Client: The target is the reverse transcriptase zinc-binding domain-containing protein from Helianthus annuus.

Target sequence: MVAWRVFHDRFPTADALARRNIPVATQVCSICETNIESIDHLFTGCPKFMDVWQLVFSWCRVPSFFAFHARDLLSYHLTAKNGARVRKAFYAVVLTTFWSIWRARNNHVFNHKQVWVRKIMEEIKVMSYLWITNRSRMADMSWDSWVDLMQLKWDSLGFLYFGRMYSDTLSQLLDLC

Starting minibinder: MELLEDRVYDVIFNDGTPMTLRVRVFRDGGVYTVEFELSEGDRVVQSRSFRSKSEAEKERKLDIAEVYVRVVNRLVQ

Here is the predicted structure of the unmutated complex.
């Protein structure tokens, strides 16, 4: 579990830099241009990144969670009634999502790149695959099997999610470890 | 305590489940209270309450709810 203080150090948002008297051009979120860029805004209130979270929830077949603080997202996996392996897999996806959003924000701010929700989603699938396979004995799991199996089984089976609904496909993949 | 806002939104979850999000704003002694209730029929699924003297923070909470409703419903269309 990532400590909350360490999490804040990983994501120095414009409001945090301003509070530390580090010069910033603006505290306004450069993605939506409607709110101050804080950790909570960037990850829970910015429409473009909220799109990313809802695509992740749909892909993982978990409920459309209503989050107000980044901490809500970090603890979401603890509410699942699945076994520890499934909860850890979802947590890896959540952490990967935070990372990919931050990378997209930095590319926008510093390299003037557009934020493409679908590109972020593809990165999350890749990075979560690498994370899970490096931490488990799923050496035989190929990228195509990860994407196709997850997508096919999730689409065709009406997957169960955290809470009353969880994925048999995800449990089966984790059991191969 | 004065009720300032009482908003009800229809939300369709990614599994097709119809949900209701109710957002109420109260003011008492210069303090705003913003209450959120996400329900499946009569069953409350998620409930949160926030208090702040800041009108800007109250507006931010309301904005999050509007964005949430728009985003979640767009995915189901």
């Amino acid at each position: 579990m990532v400590a909350w203080r360490v999490f804040h150090d990983r994501f120095p948002t414009a409001d945090a830099l301003a509070r530390r008297n580090i010069p910033v051009a603006t505290q306004v979120c450069s993605i939506c241009e409607t709110n101050i860029e804080s950790i909570d805004h960037l990850f829970t209130g910015c429409p473009k990144f909220m799109d990313v979270w809802q695509l992740v929830f749909s892909w993982c077949r978990v409920p459309s969670f209503f989050a107000f603080h980044a901490r809500d997202l970090l603890s979401y996996h603890l509410t699942a009634k699945n076994g520890a392996r499934v909860r850890k897999a979802f947590y890896a996806v959540v952490l990967t999502t935070f990372w990919s959003i931050w990378r997209a924000r930095n590319n926008h701010v510093f390299n003037h790149k557009q934020v493409w929700v679908r590109k972020i989603m593809e990165e999350i699938k890749v990075m979560s695959y690498l994370w899970i396979t490096n931490r488990s004995r799923m050496a035989d799991m190929s990228w195509d099997s990860w994407v196709d199996l997850m997508q096919l089984k999730w689409d065709s089976l009406g997957f169960l999610y955290f809470g009353r609904m969880y994925s048999d496909t995800l449990s089966q993949l984790l059991d191969l470890c | 305590m004065e009720l300032l806002e009482d908003r009800v939104y229809d939300v369709i979850f990614n599994d097709g489940t119809p949900m209701t999000l109710r957002v109420r704003v109260f003011r008492d002694g210069g303090v705003y209270t913003v209450e959120f209730e996400l329900s499946e029929g009569d069953r409350v699924v998620q409930s949160r309450s926030f208090r702040s003297k800041s009108e800007a923070e109250k507006e931010r909470k309301l904005d999050i709810a509007e964005v949430y409703v728009r985003v979640v419903n767009r995915l189901v269309q």

Consultant: All structures and binding outcomes here are computed predictions, not measurements.

Client: In the binder's fourth strand, R48 touches target F68 and forms a salt bridge with target D72. What does R48Q do?

Consultant: It scores far below the start, and no reliable binding arrangement emerges. Glutamine is shorter and uncharged, so losing the salt bridge probably matters. R48 stays.

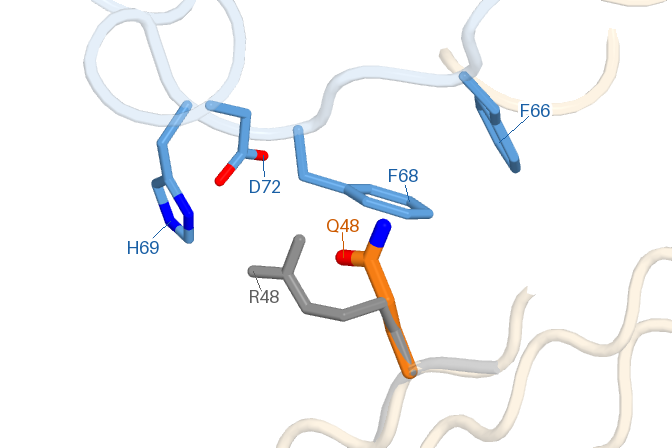
R48Q, laid onto the earlier pose near target F66, F68, H69 and D72, with the old side chain gray, the new orange and target residues blue. Throughout, dashed lines are the polar contacts of just the one model drawn; the discussion ignores those that don't recur across predictions.

Client: Binder L75, on the helix, rests against target Q54. What about L75H?

Consultant: Predicted affinity increases, making this the best design so far. Histidine touches target D51, Q54 and L55 and hydrogen-bonds to D51, which suggests that a polar ring suits this partly polar patch.

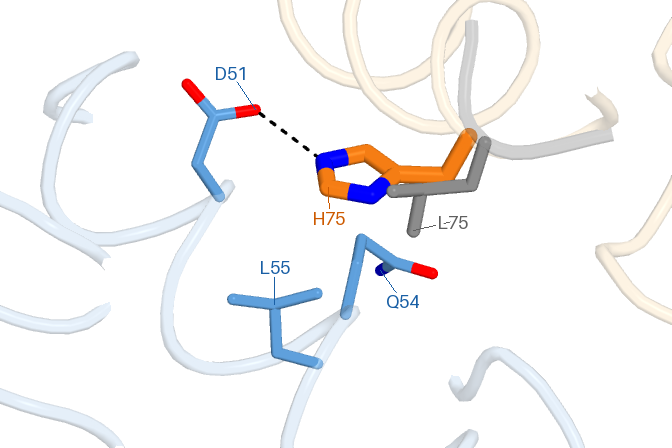
L75H beside target D51, Q54 and L55.

Client: And I64W+V71M+H75Y? Besides those H75 contacts, this involves binder I64, against target F66 and F68, and binder V71, against target P47, M50 and D51.

Consultant: The combination is predicted to be severely damaging, with no dependable placement, and is dropped. Added bulk may crowd the helix face, but no single replacement can be blamed.

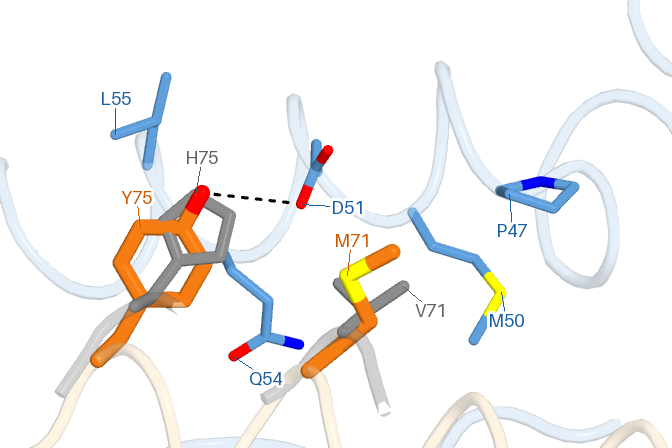
H75Y and V71M near target P47, M50, D51, Q54 and L55.

Client: Binder F36, in the third strand, meets target F66 and F68. How does F36Y fare?

Consultant: It is predicted to be tolerated, without gain, so F36 stays. Tyrosine touches the same rings, and its hydroxyl apparently adds little.

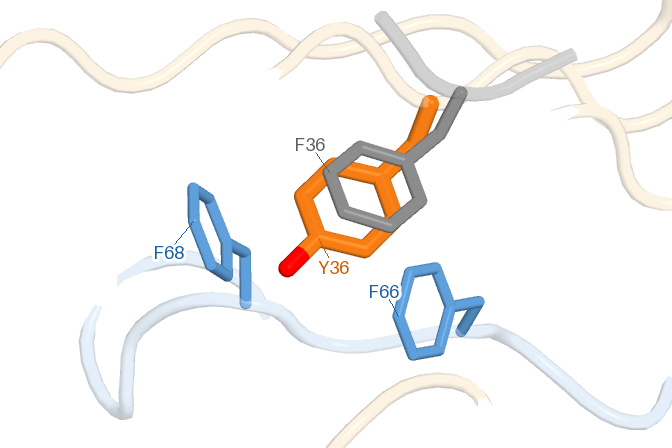
F36Y with target F66 and F68.

Client: What about I64H, where the binder's isoleucine lies against target F66 and F68?

Consultant: The modelled interaction gets stronger, and this becomes the best design so far. Histidine touches target T44, G45 and F68 and hydrogen-bonds to the backbone of T44 and A67, probably satisfying polar groups that isoleucine cannot. Binder R48 also gains a hydrogen bond to target H69.

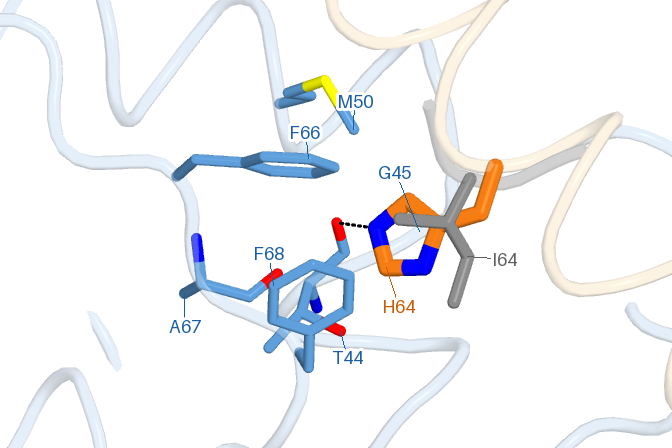
I64H among target T44, G45, M50, F66, A67 and F68.

Client: Binder F13, in the first strand, contacts target P63 and S64. On the binder helix, Y68 touches target M50 and F66 and hydrogen-bonds to the S64 backbone, while R74 forms a salt bridge with target D51. What does F13G+Y68F+R74Y give?

Consultant: It scores below the best design so far and is set aside. Glycine only grazes S64, and Y74 finds no lasting partner. Binder F68 loses the hydrogen bond but adds target F65. The missing ring or salt bridge could be responsible, though the effects cannot be separated.

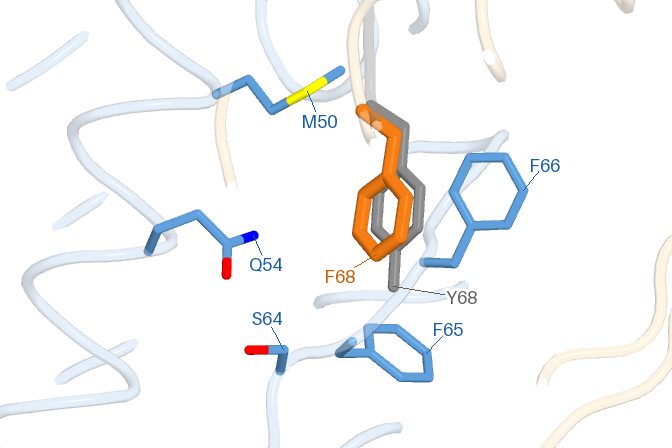
Y68F near target M50, Q54, S64, F65 and F66.

Client: How about V71F alone, at the binder's contact with target P47, M50 and D51?

Consultant: Predicted affinity decreases sharply, and the binder has no trustworthy placement. The ring probably needs more room than the opposing helix allows. Valine stays.

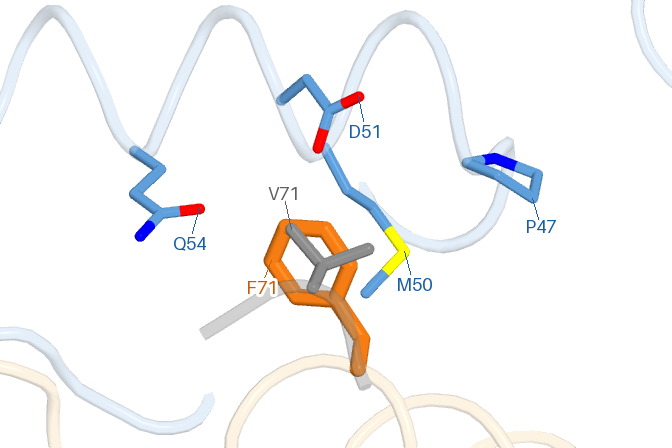
V71F facing target P47, M50, D51 and Q54.

Client: D63, on the binder helix, now has no persistent target contact. What happens with D63R?

Consultant: Predicted affinity is essentially unchanged, so D63 remains. Arginine finds no partner either, which may be why reversing the charge matters little.

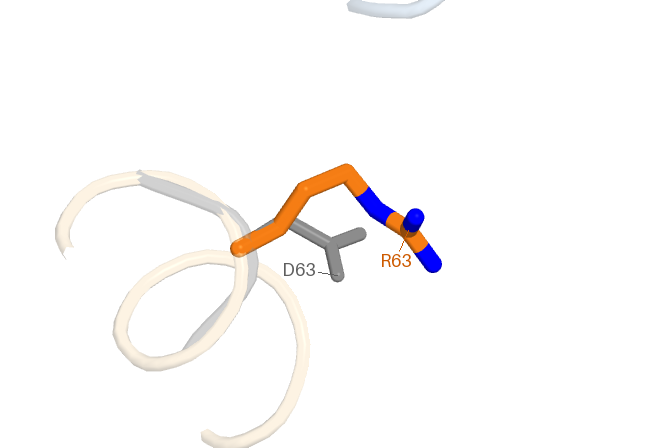
D63R, with no target residue close enough to draw.

Client: And F13Y, where the binder's ring touches target P63 and S64?

Consultant: It scores about level and is not kept. Tyrosine hydrogen-bonds to the S64 backbone but loses P63, and binder R48 loses its bond to target H69. These changes may cancel out.

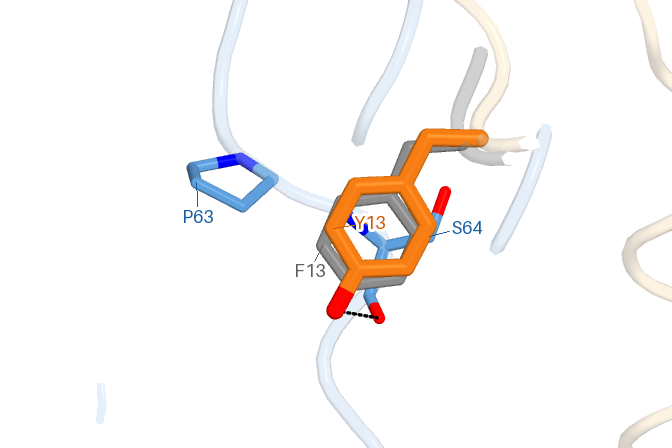
F13Y beside target P63 and S64.

Client: R60, on the binder helix, only brushes target N35. What does R60V do?

Consultant: It is predicted to be highly damaging, leaving no reliable arrangement, so R60 stays. That faint contact doesn't explain the result. Valine's poor fit in helices or the lost charge might contribute.

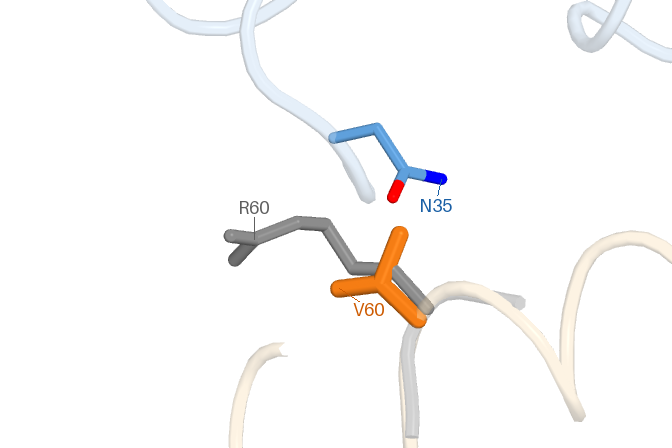
R60V, laid onto the earlier pose, near target N35.

Client: What about F13W+R48D+V71Y? Binder F13 meets target P63 and S64, binder R48 meets target F68, H69 and D72, and binder V71 meets target P47, M50 and D51.

Consultant: This design scores far below the best so far, has no convincing placement and is discarded. Aspartate could repel D72 and tyrosine could crowd the helix, in keeping with R48Q and V71F, but neither is isolated here.

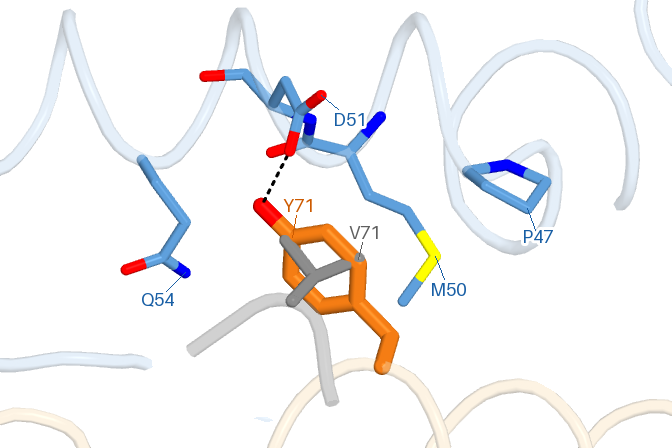
V71Y near target P47, M50, D51 and Q54.

Client: The binder's loop residue N14 touches target S58, its F36 touches target F66 and F68, and its helical V67 touches target P47 and M50. How does N14M+F36Y+V67E fare?

Consultant: The modelled interaction gets much weaker, so none is kept. The binder shifts: M14 lies against target D51, Q54 and L55, Y36 retains only target F68, and E67 has no stable contact. Since F36Y alone is tolerated, the others are likelier causes, perhaps through placing a charge against nonpolar P47 and M50.

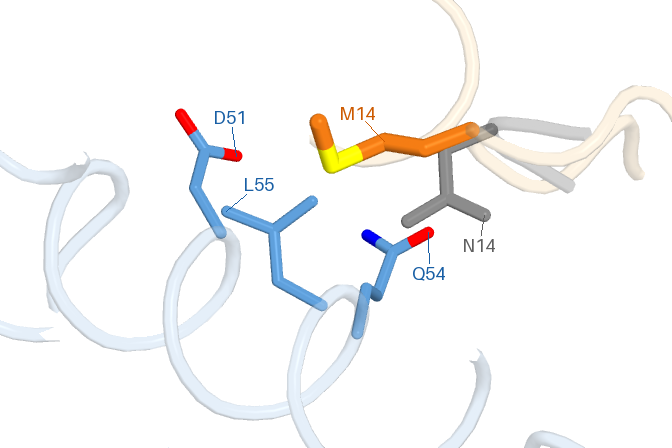
N14M near target D51, Q54 and L55, with the old binder laid onto the new pose.

Client: What does V71L do at the binder's contact with target P47, M50 and D51?

Consultant: Predicted affinity decreases greatly, and valine stays. Leucine keeps M50 and D51 but loses P47, while binder Y68 loses its bond to the target S64 backbone. Every larger residue tried here appears in a much weaker predicted design, suggesting a tight space.

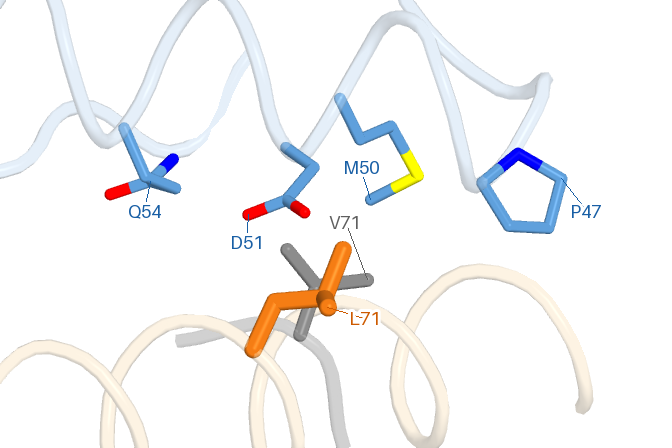
V71L facing target P47, M50, D51 and Q54.

Client: And F13Y+L38I+Y68F? Binder F13 touches target P63 and S64, and binder L38, in the third strand, just skims target F66. Binder Y68 contacts target M50, F66 and the S64 backbone.

Consultant: Together they are predicted to be advantageous, giving a new best design so far. Y13 touches S64, I38 settles against F66, and binder F68 meets target M50, F65 and F66. Binder N14 gains contact with P63 and hydrogen bonds to S64. Closer nonpolar packing and those bonds may explain the gain, but no replacement earns individual credit: F13Y alone is neutral, and Y68F also appears in a lower-scoring design.

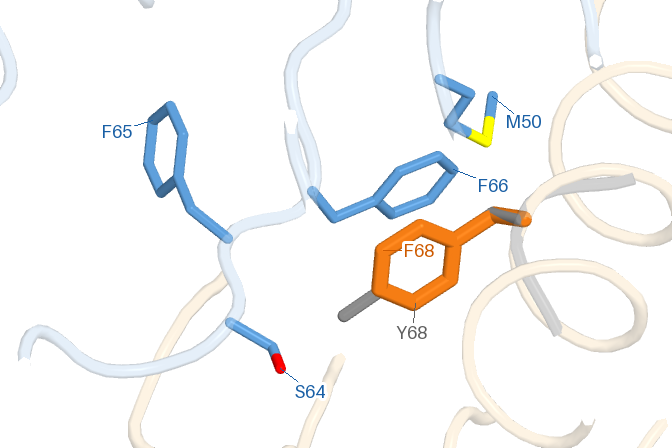
Y68F among target M50, S64, F65 and F66.

Client: V72, on the binder helix, touches target Q54. What about V72L?

Consultant: The modelled interaction hardly changes, so V72 remains. Leucine also touches Q54, and there seems to be room for it here.

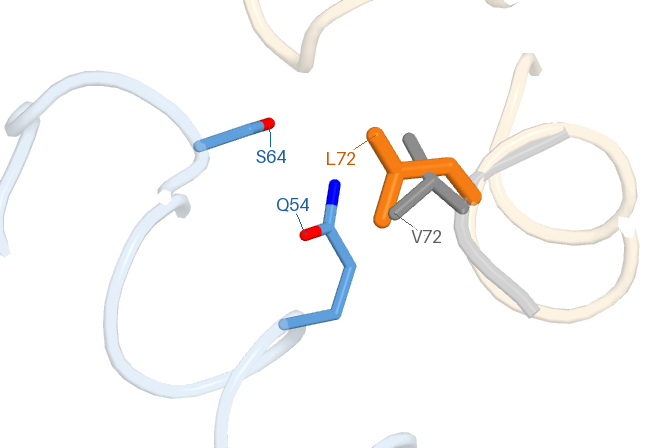
V72L near target Q54 and S64.

Client: Binder Y13 touches target S64, binder N14 hydrogen-bonds to target S58, S64 and the V62 backbone, and binder F50, in the fourth strand, meets target F68. What does Y13F+N14R+F50L give?

Consultant: It scores below the best design so far and is dropped. F13 and L50 keep their partners, but R14 retains only S58, and binder R48 loses target F68. Losing asparagine's hydrogen-bond network is a plausible cause, though not an isolated one.

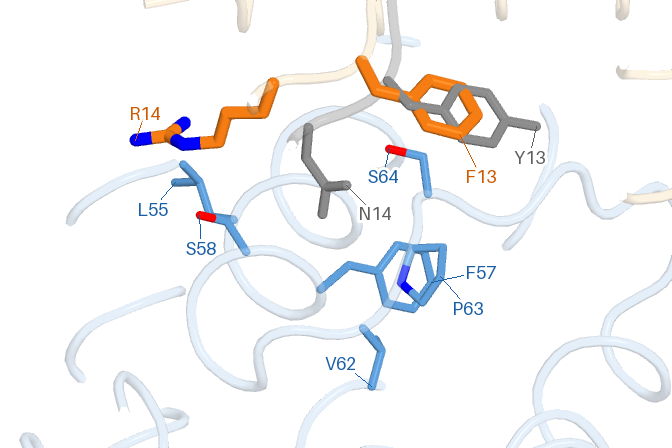
N14R and Y13F near target S58, V62, P63 and S64.

Client: Which design is best overall?

Consultant: The one carrying F13Y+L38I+I64H+Y68F+L75H. It scores far above the start, and its interface is predicted with confidence.

Final sequence: MELLEDRVYDVIYNDGTPMTLRVRVFRDGGVYTVEFEISEGDRVVQSRSFRSKSEAEKERKLDHAEVFVRVVNRHVQ

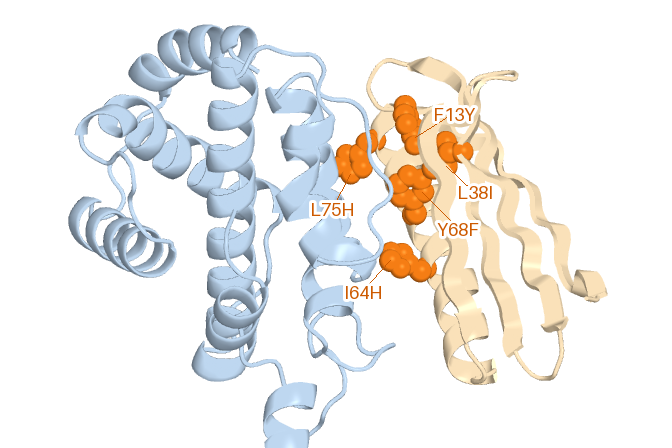
The final complex, with the target pale blue, the binder pale orange and side chains that differ from the start as orange spheres.

Client: What does this target want from a binder?

Consultant: The predictions favor nonpolar cover for target M50, F65, F66 and F68, supplied by binder L21, F36, I38, F50 and F68. Against target P47 and M50, they favor compact valines at binder positions 67 and especially 71.

Around that core, they favor well-placed polar groups. Binder H64 bonds to the target backbone at T44 and A67, binder H75 and R74 engage target D51, and binder R48 pairs with target D72. Binder Q46 bonds to the target F66 backbone, while binder N14, beside a ring at position 13, holds the target's S58 to S64 stretch.

The predictions argue against enlarging binder V71, removing the charge of R48 or putting valine at position 60. Less certainly, since these come only in combinations, they disfavor a charge at binder position 67 and long side chains in place of N14.